Antibody variants against a Caudoviricetes HNH domain-containing protein

The target was an HNH domain-containing protein from unclassified Caudoviricetes: MKMEAIKIETLEEYFIVRNRGIEPLFHYNELELDHDLRIELQNKMFSNYLFGEEDIQAANNRFFRFVWDHKSHYCEECLKPLGDQFAAIYCSHILSRGAYPDMAHDPRNINLLCPACHAEWENGIRSRMLIYPKNKKIIYKLKKEYGKF

The starting antibody Fv, numbered sequentially along each chain, was: VH: QVQLVQSGAEVKKPGSSVKVSCKASGGTFSNFAISWVRQAPGQGLEWMGGITHYLGTTNYAQKFQGRVTITADESTSTAYMELSSLRSEDTAVYYCAREYNFYDPFVPLDNGFIVIWGQGTTVTVSS VL: QSALTQPASVSASPGQSITISCTGTSSDIGRNDSVSWYQQHPGKAPKLLIFDVSYRKSGVSHRFSGSKSGNTASLTISGLQAEDEADYYCASLGRNDIYVFGTGTKVTVL

The predicted pose of the binder on its target:
Amino acid sequence: MKMEAIKIETLEEYFIVRNRGIEPLFHYNELELDHDLRIELQNKMFSNYLFGEEDIQAANNRFFRFVWDHKSHYCEECLKPLGDQFAAIYCSHILSRGAYPDMAHDPRNINLLCPACHAEWENGIRSRMLIYPKNKKIIYKLKKEYGKF
Amino acid sequence: QVQLVQSGAEVKKPGSSVKVSCKASGGTFSNFAISWVRQAPGQGLEWMGGITHYLGTTNYAQKFQGRVTITADESTSTAYMELSSLRSEDTAVYYCAREYNFYDPFVPLDNGFIVIWGQGTTVTVSS
Amino acid sequence: QSALTQPASVSASPGQSITISCTGTSSDIGRNDSVSWYQQHPGKAPKLLIFDVSYRKSGVSHRFSGSKSGNTASLTISGLQAEDEADYYCASLGRNDIYVFGTGTKVTVL
Repeated sequence: MKMEAIKIETLEEYFIVRNRGIEPLFHYNELELDHDLRIELQNKMFSNYLFGEEDIQAANNRFFRFVWDHKSHYCEECLKPLGDQFAAIYCSHILSRGAYPDMAHDPRNINLLCPACHAEWENGIRSRMLIYPKNKKIIYKLKKEYGKF
Repeated sequence: QVQLVQSGAEVKKPGSSVKVSCKASGGTFSNFAISWVRQAPGQGLEWMGGITHYLGTTNYAQKFQGRVTITADESTSTAYMELSSLRSEDTAVYYCAREYNFYDPFVPLDNGFIVIWGQGTTVTVSS
Repeated sequence: QSALTQPASVSASPGQSITISCTGTSSDIGRNDSVSWYQQHPGKAPKLLIFDVSYRKSGVSHRFSGSKSGNTASLTISGLQAEDEADYYCASLGRNDIYVFGTGTKVTVL
């Protein structure tokens, strides 16, 4: 049994809890999950339809809504409240969809940022941002897991 | 941006209690960790404890265990630190501080630091 | 655990460089990247300079740099200026969500 903060130990346990109508709290990074299993579950959860008929925009919006529903509604950089109204602009990819499409629906790959801080991550000086050390660790972990080095 | 505004200075007698408030402007405490740090005259910073409201946890430094109570009220965006059984050695400036931590179930936080400090509250304990 | 050990004072002339050490255990510093540095001028609240060992907060001069080796973290101030005269504290955040502050270092600009 893992530490007290871990409520779901496997992805199968996640779906059992969700199918009973209970919104689960889980920590993907606290479980040793096979990479292919993690990708399969992300596809099932968000209908990553790259090989199907579902609209890519709808899949992306469903994914952003999932992240929004599970994270604190504060800008992770400037700490200002984002309010309770979801908007896709708040969901900032750490590693871009264009360069890393296979990570597009990995919830570890999202910072919640206000529009100004979102723009700073995309076009500004990342090393001055409070999120930068955390994001560097996330980038390293994602690239390692997805075989990008 | 977000500021922390603390209650005013207090003069207390030994054996009594003090309760210092810390109000966040521009946000709430429900998604953040708040620490309390004190500094006696001419001395260094001393961490007393903290509250992580979104986890429902409170941690206290062993030195203050049993005398300090840290709470938060989401509806008023106010955190509180109460220190009981006051002694002259408890004369200090008491700071509340907002940590760089927030709820993220996908990426466990393993690093932390204090981003925002309140202005401080002077508590004087004298007979 | 006891406070992190810092020298009580350090002094140098304007333009010189100084380094402030911060020593703890392996769990405080050596295996822990949650190390931060704070500057406190007299009568003021502390302010964050360096987080996660070596990253400067936005608005902090590039004259401030942080590093660590083994169980010792270091803050270096290059090109010392009169405004750098202040107290400096390191801190670490342990896995149990307990902060430990350093003993503090008074920097005097001669």

All structures and binding effects described here were predicted by computation, not measured at the bench.

With heavy H53R/Y100H/N101Q in place, the target was predicted to be engaged better than by the starting antibody, and this variant became the incumbent. In CDR-H3, H100 kept the tyrosine's hydrogen bond to the target's E76 backbone and its packing on L79 and L130, but no longer packed against E76. A compact polar ring may suit this boundary between polar and greasy surfaces. Positions 53 and 101 had no lasting contact either way, while light D33 gained a salt bridge to target K137, so the credit could not be assigned.

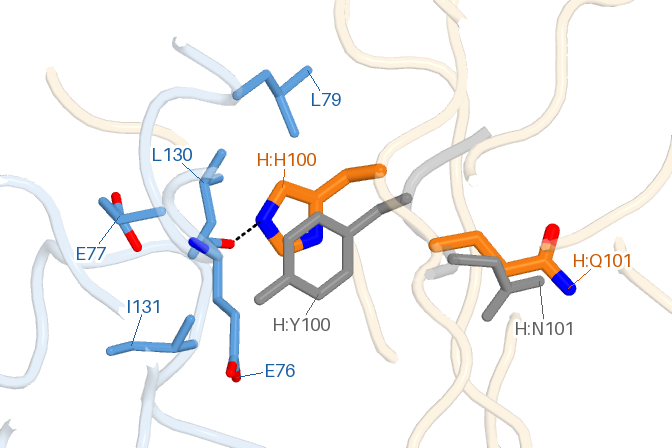
Heavy Y100H/N101Q near target E76, L79 and L130, with old side chains gray, new ones orange and target residues blue. Here and below, any dashes link polar atoms that lie close in one sampled model; the discussion ignores those that don't recur across predictions.

Under heavy N31R/F106Y, predicted affinity fell below the incumbent's. In CDR-H1, arginine gave up the packing of N31 on target S72 and Y74. Y106 stayed among the target's F66, K71, P107 and R108, exchanging H70 for F15 and a backbone hydrogen bond to N19. Either the lost packing or a hydroxyl in a largely nonpolar pocket could have been costly.

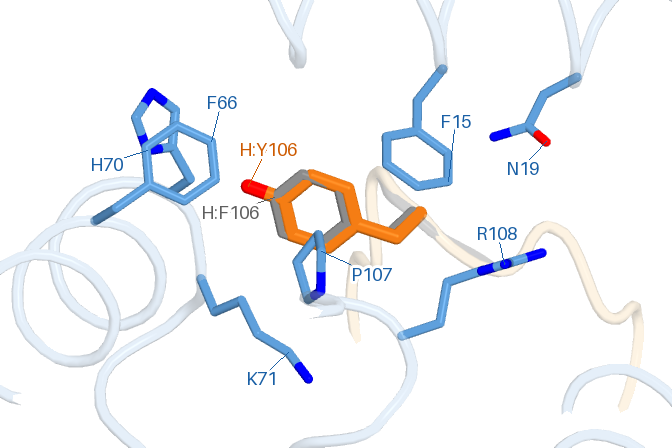
Heavy F106Y with target F15, N19, F66, H70 and R108.

Heavy S30Y/D104Q was predicted to underperform the incumbent. Y30 still packed on target Y74, now hydrogen bonding through its backbone. The clearer loss was at 104, where aspartate had formed salt bridges with target K71 and K134, and neutral glutamine merely rested against K71.

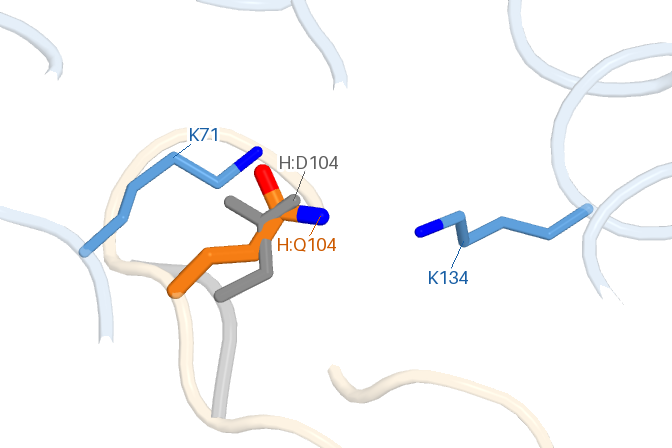
Heavy D104Q with target K71 and K134.

When heavy F102Q and light D52Y were applied, predicted binding went up, and both were carried forward. F102 had lain against target Y74, E76 and L79; glutamine instead hydrogen bonded to the Y74 backbone, suggesting that this loop rewarded a polar partner. Light Y52, in CDR-L2, packed on target P133 as the aspartate had, though an aromatic face is a more natural match for proline.

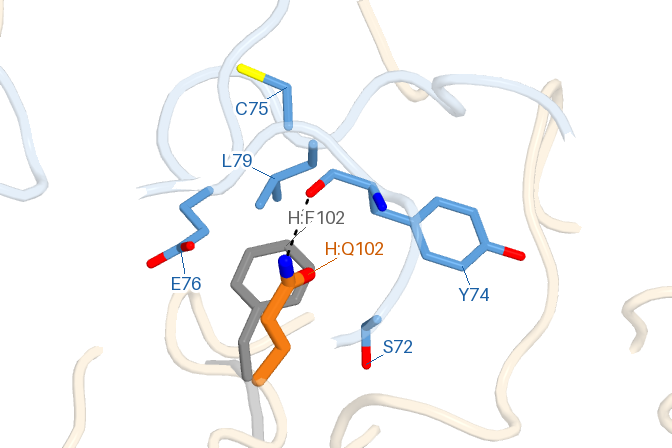
Heavy F102Q with target Y74, E76 and L79.

With heavy Q102M/P108R, the modelled antibody engaged the target less well than the incumbent. Methionine replaced the hydrogen bond to the target's Y74 backbone with packing on Y74 and E76. Arginine lost the proline's contact with target N19, only grazed M3 and N29, and may have loosened CDR-H3. The salt bridge from heavy D110 to target K137 also disappeared.

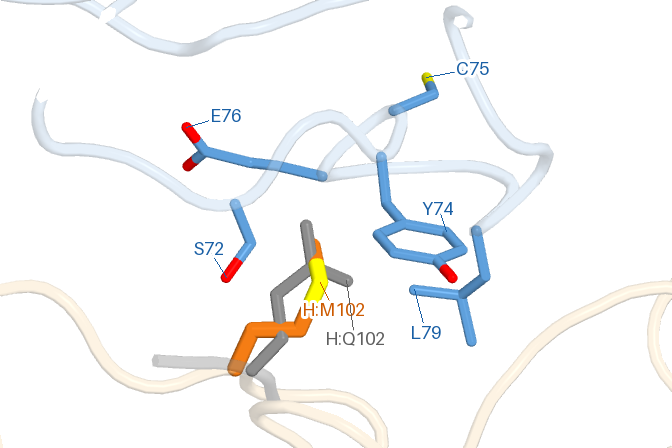
Heavy Q102M with target Y74, E76 and L79.

Under heavy H100Y/F113V, predicted affinity dropped sharply, and the antibody docked differently. H100 had hydrogen bonded to the backbone of target E76 and E77 and packed on L79 and L130, with F113 also on L130. Neither replacement held a contact. Tyrosine had sat at 100 in the starting complex, so the small valine or the combination was the likelier cause.

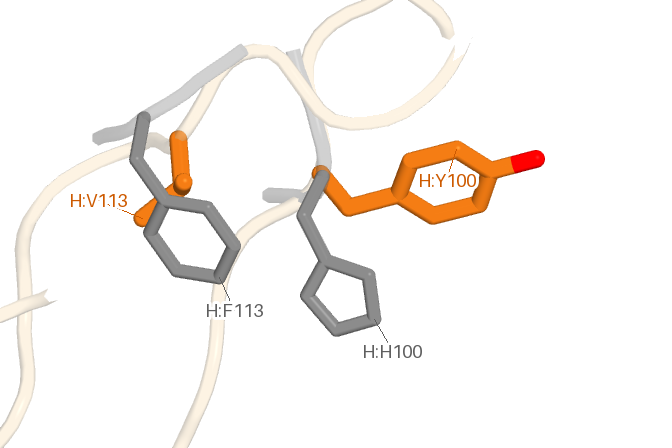
Heavy H100Y/F113V, with the old binder laid onto the new pose and no target residue near enough to draw.

Heavy Q102F/D110S with light R31N was computed to trail the incumbent. Phenylalanine recovered its packing on target Y74, E76 and L79 but again lacked the backbone hydrogen bond. Serine dropped the salt bridge to target K137, and heavy N31 came away from target S72. Light position 31 made no steady contact before or after.

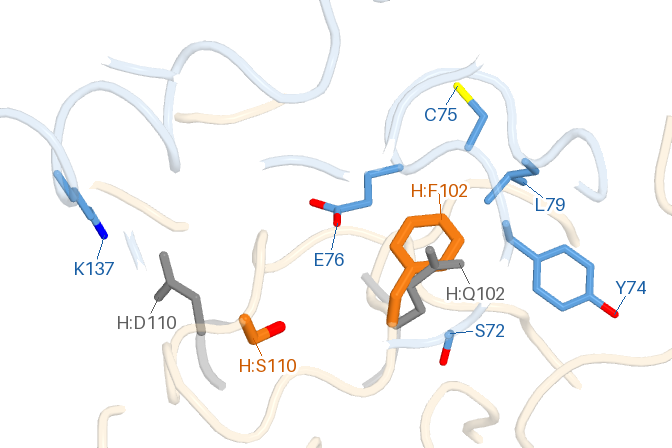
Heavy Q102F/D110S with target Y74, E76, L79 and K137.

Once heavy N111T/F113I was introduced, predicted binding rose, giving a new incumbent. The mutated side chains explained little: T111 brushed target K134 where asparagine had made no steady contact, and I113 touched L130 more lightly than phenylalanine. CDR-H3 seemed instead to settle differently, as heavy P105 and V107 gained backbone hydrogen bonds to target N19 and K134, and Q102 packed on S72. The salt bridge between heavy D110 and target K137 was lost, so it was apparently dispensable.

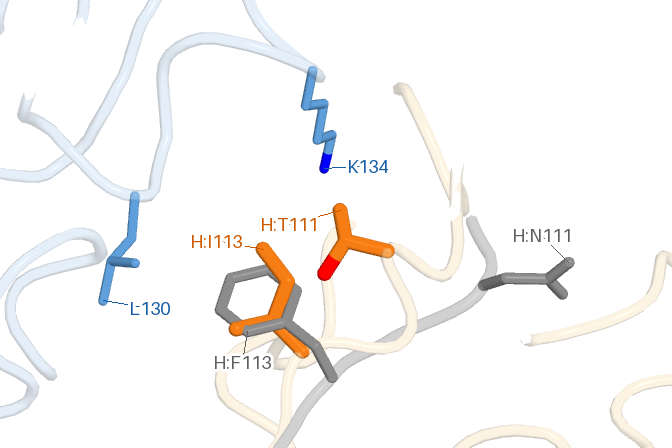
Heavy N111T/F113I with target L130 and K134.

With heavy I113F and light Y52H, predicted engagement was weaker than the incumbent's. H52 still packed on target P133, and F113 regained its packing on L130. However, heavy Q102 left target S72 and heavy V107 lost its bond to K134, consistent with the bulkier residue at 113 undoing the loop's adjustment.

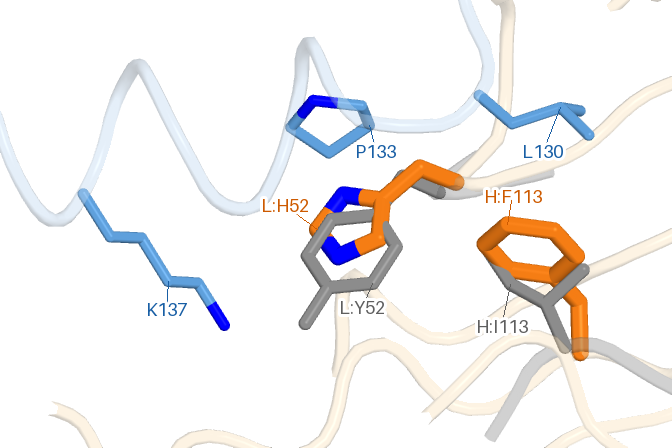
Heavy I113F and light Y52H with target L130, P133 and K137.

Under heavy P105V and light Y55K, expected affinity fell steeply, and no reliable complex emerged. P105 had packed on target H70 beside its backbone bond to N19. Y55 had covered target S127, Y132 and P133 and hydrogen bonded to K136. Valine would relax the loop, and lysine would put positive charge beside K136, but neither effect could be confirmed.

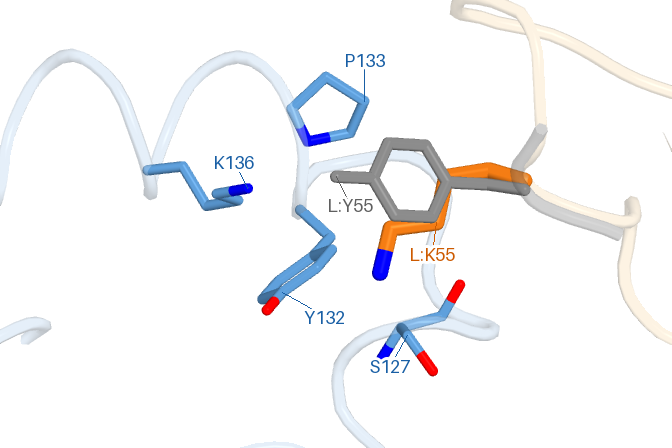
Light Y55K laid onto the earlier design's pose, with target S127, Y132, P133 and K136.

Heavy R98E/Y103Q with light R56K was predicted to fall far short of the incumbent. R98 had packed on target L79, which glutamate hardly reached. Position 103 was marginal before and after, and light K56 skimmed target S127 and R128, keeping a positive charge there. These modest changes did not explain so large a loss, though reversing a charge at the base of CDR-H3 may have disturbed the loop.

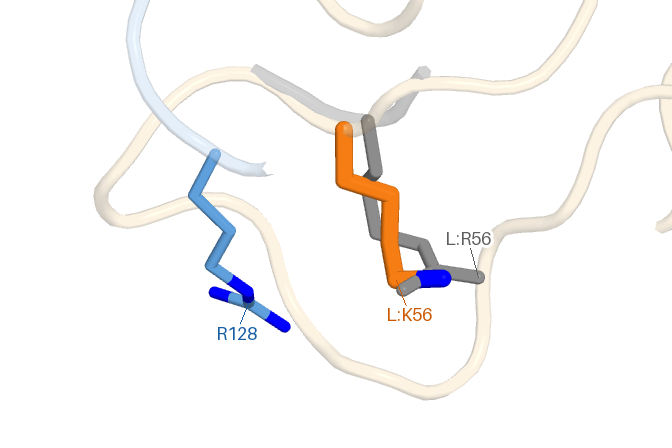
Light R56K with target R128.

When heavy N31L/P105F and light Y55K were applied, predicted binding went far down, with no dependable pose. The mutations removed side chains that had contacted target S72, H70 and the patch around P133, respectively. As before, P105 and Y55 changed together, so their contributions could not be separated.

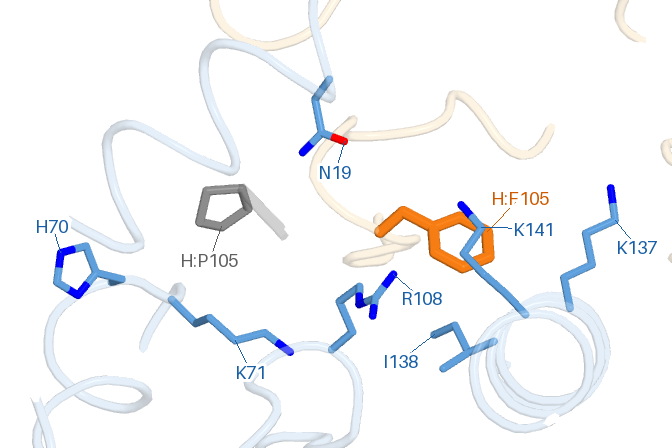
Heavy P105F laid onto the earlier design's pose, with target N19, H70, K71 and R108.

With heavy G26F and light F51L, the target was predicted to be engaged far less well than by the incumbent. F26 reached target P81, whereas glycine had only skirted Y74. Light F51, a framework residue, had spanned target M129, L130 and P133, and leucine missed M129. Light Y55 also slipped off target S127 and heavy V107 lost its bond to K134, suggesting that the phenylalanine helped seat its neighbors.

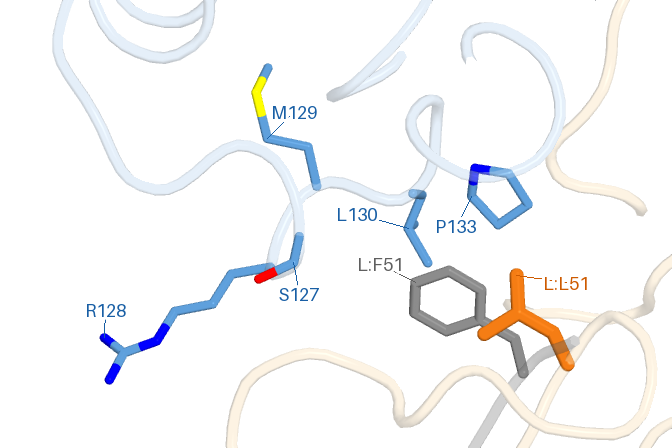
Light F51L with target M129, L130 and P133.

Under heavy F106Y and light F51D, computed affinity declined greatly, and the model found no convincing arrangement. Both phenylalanines had occupied largely nonpolar sites, one by target F15 and F66, the other on M129, L130 and P133. Burying an aspartate on the latter would probably be especially expensive.

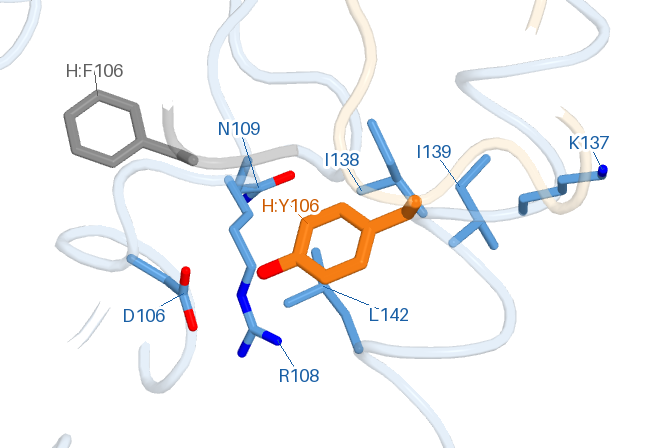
Heavy F106Y laid onto the earlier design's pose, with target D106, R108, N109 and I138.

Heavy N31R/F106Y with light F51L was predicted to underperform the incumbent badly, again without a trustworthy pose. The heavy pair and the light mutation had each appeared in a weaker variant that still docked. Disturbing the contacts at target S72, F66 and M129 together may have been too much.

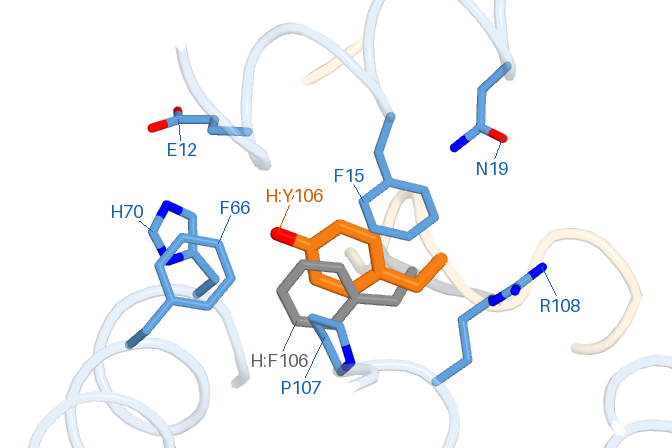
Heavy F106Y with target F15, N19, F66, H70 and R108.

When heavy H100I/Q102H was applied, predicted binding dropped markedly. I100 packed on target E77, L79 and L130, and H102 on S72, Y74 and L79, but the hydrogen bonds to the backbone of Y74, E76 and E77 were gone. Extra packing, including heavy I116 on target L79, did not appear to compensate.

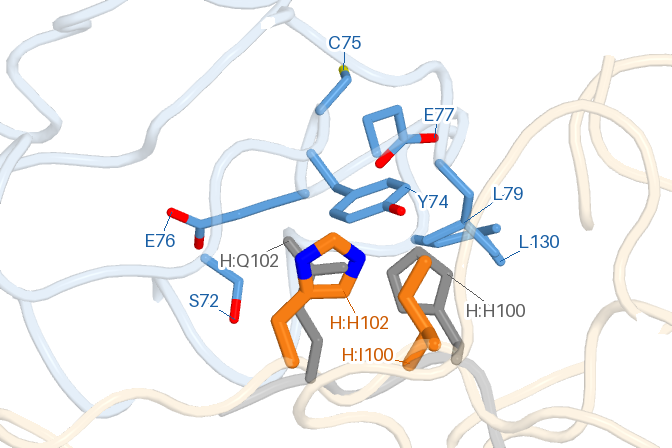
Heavy H100I/Q102H with target Y74, E76, E77, L79 and L130.

The best design carried heavy H53R/Y100H/N101Q/F102Q/N111T/F113I and light D52Y. It was predicted to bind far better than the start, with a confidently modelled interface: VH: QVQLVQSGAEVKKPGSSVKVSCKASGGTFSNFAISWVRQAPGQGLEWMGGITRYLGTTNYAQKFQGRVTITADESTSTAYMELSSLRSEDTAVYYCAREHQQYDPFVPLDTGIIVIWGQGTTVTVSS VL: QSALTQPASVSASPGQSITISCTGTSSDIGRNDSVSWYQQHPGKAPKLLIFYVSYRKSGVSHRFSGSKSGNTASLTISGLQAEDEADYYCASLGRNDIYVFGTGTKVTVL

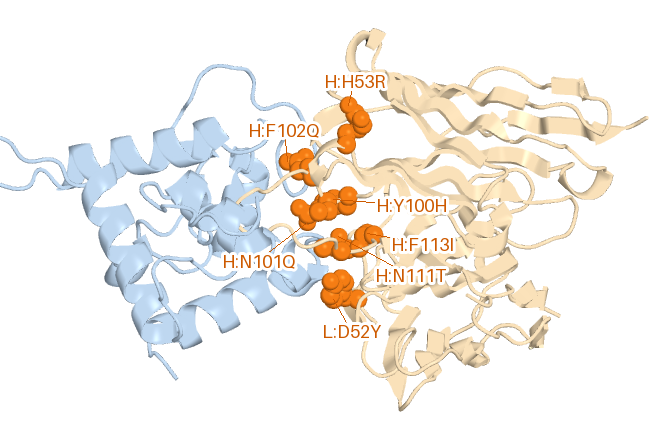
The final complex, with the target pale blue, the binder pale orange and side chains differing from the start as orange spheres.

No mutation was tested alone, so the preferences were inferred from combinations. The predictions favored hydrogen-bonding side chains, heavy H100 and Q102, against the target backbone from Y74 to E77, and an acid at heavy 104 between target K71 and K134. They favored phenylalanine at heavy 106, in the pocket by target F15 and F66, and aromatics at light 51, 52 and 55 over the target surface from M129 to P133. In CDR-H3 they favored keeping R98, P105 and P108, with T111 and I113 apparently helping the loop settle. They disfavored trading backbone hydrogen bonds for greasy packing, neutralizing heavy D104, shrinking or charging light F51, and placing lysine at light 55 beside the target's K136.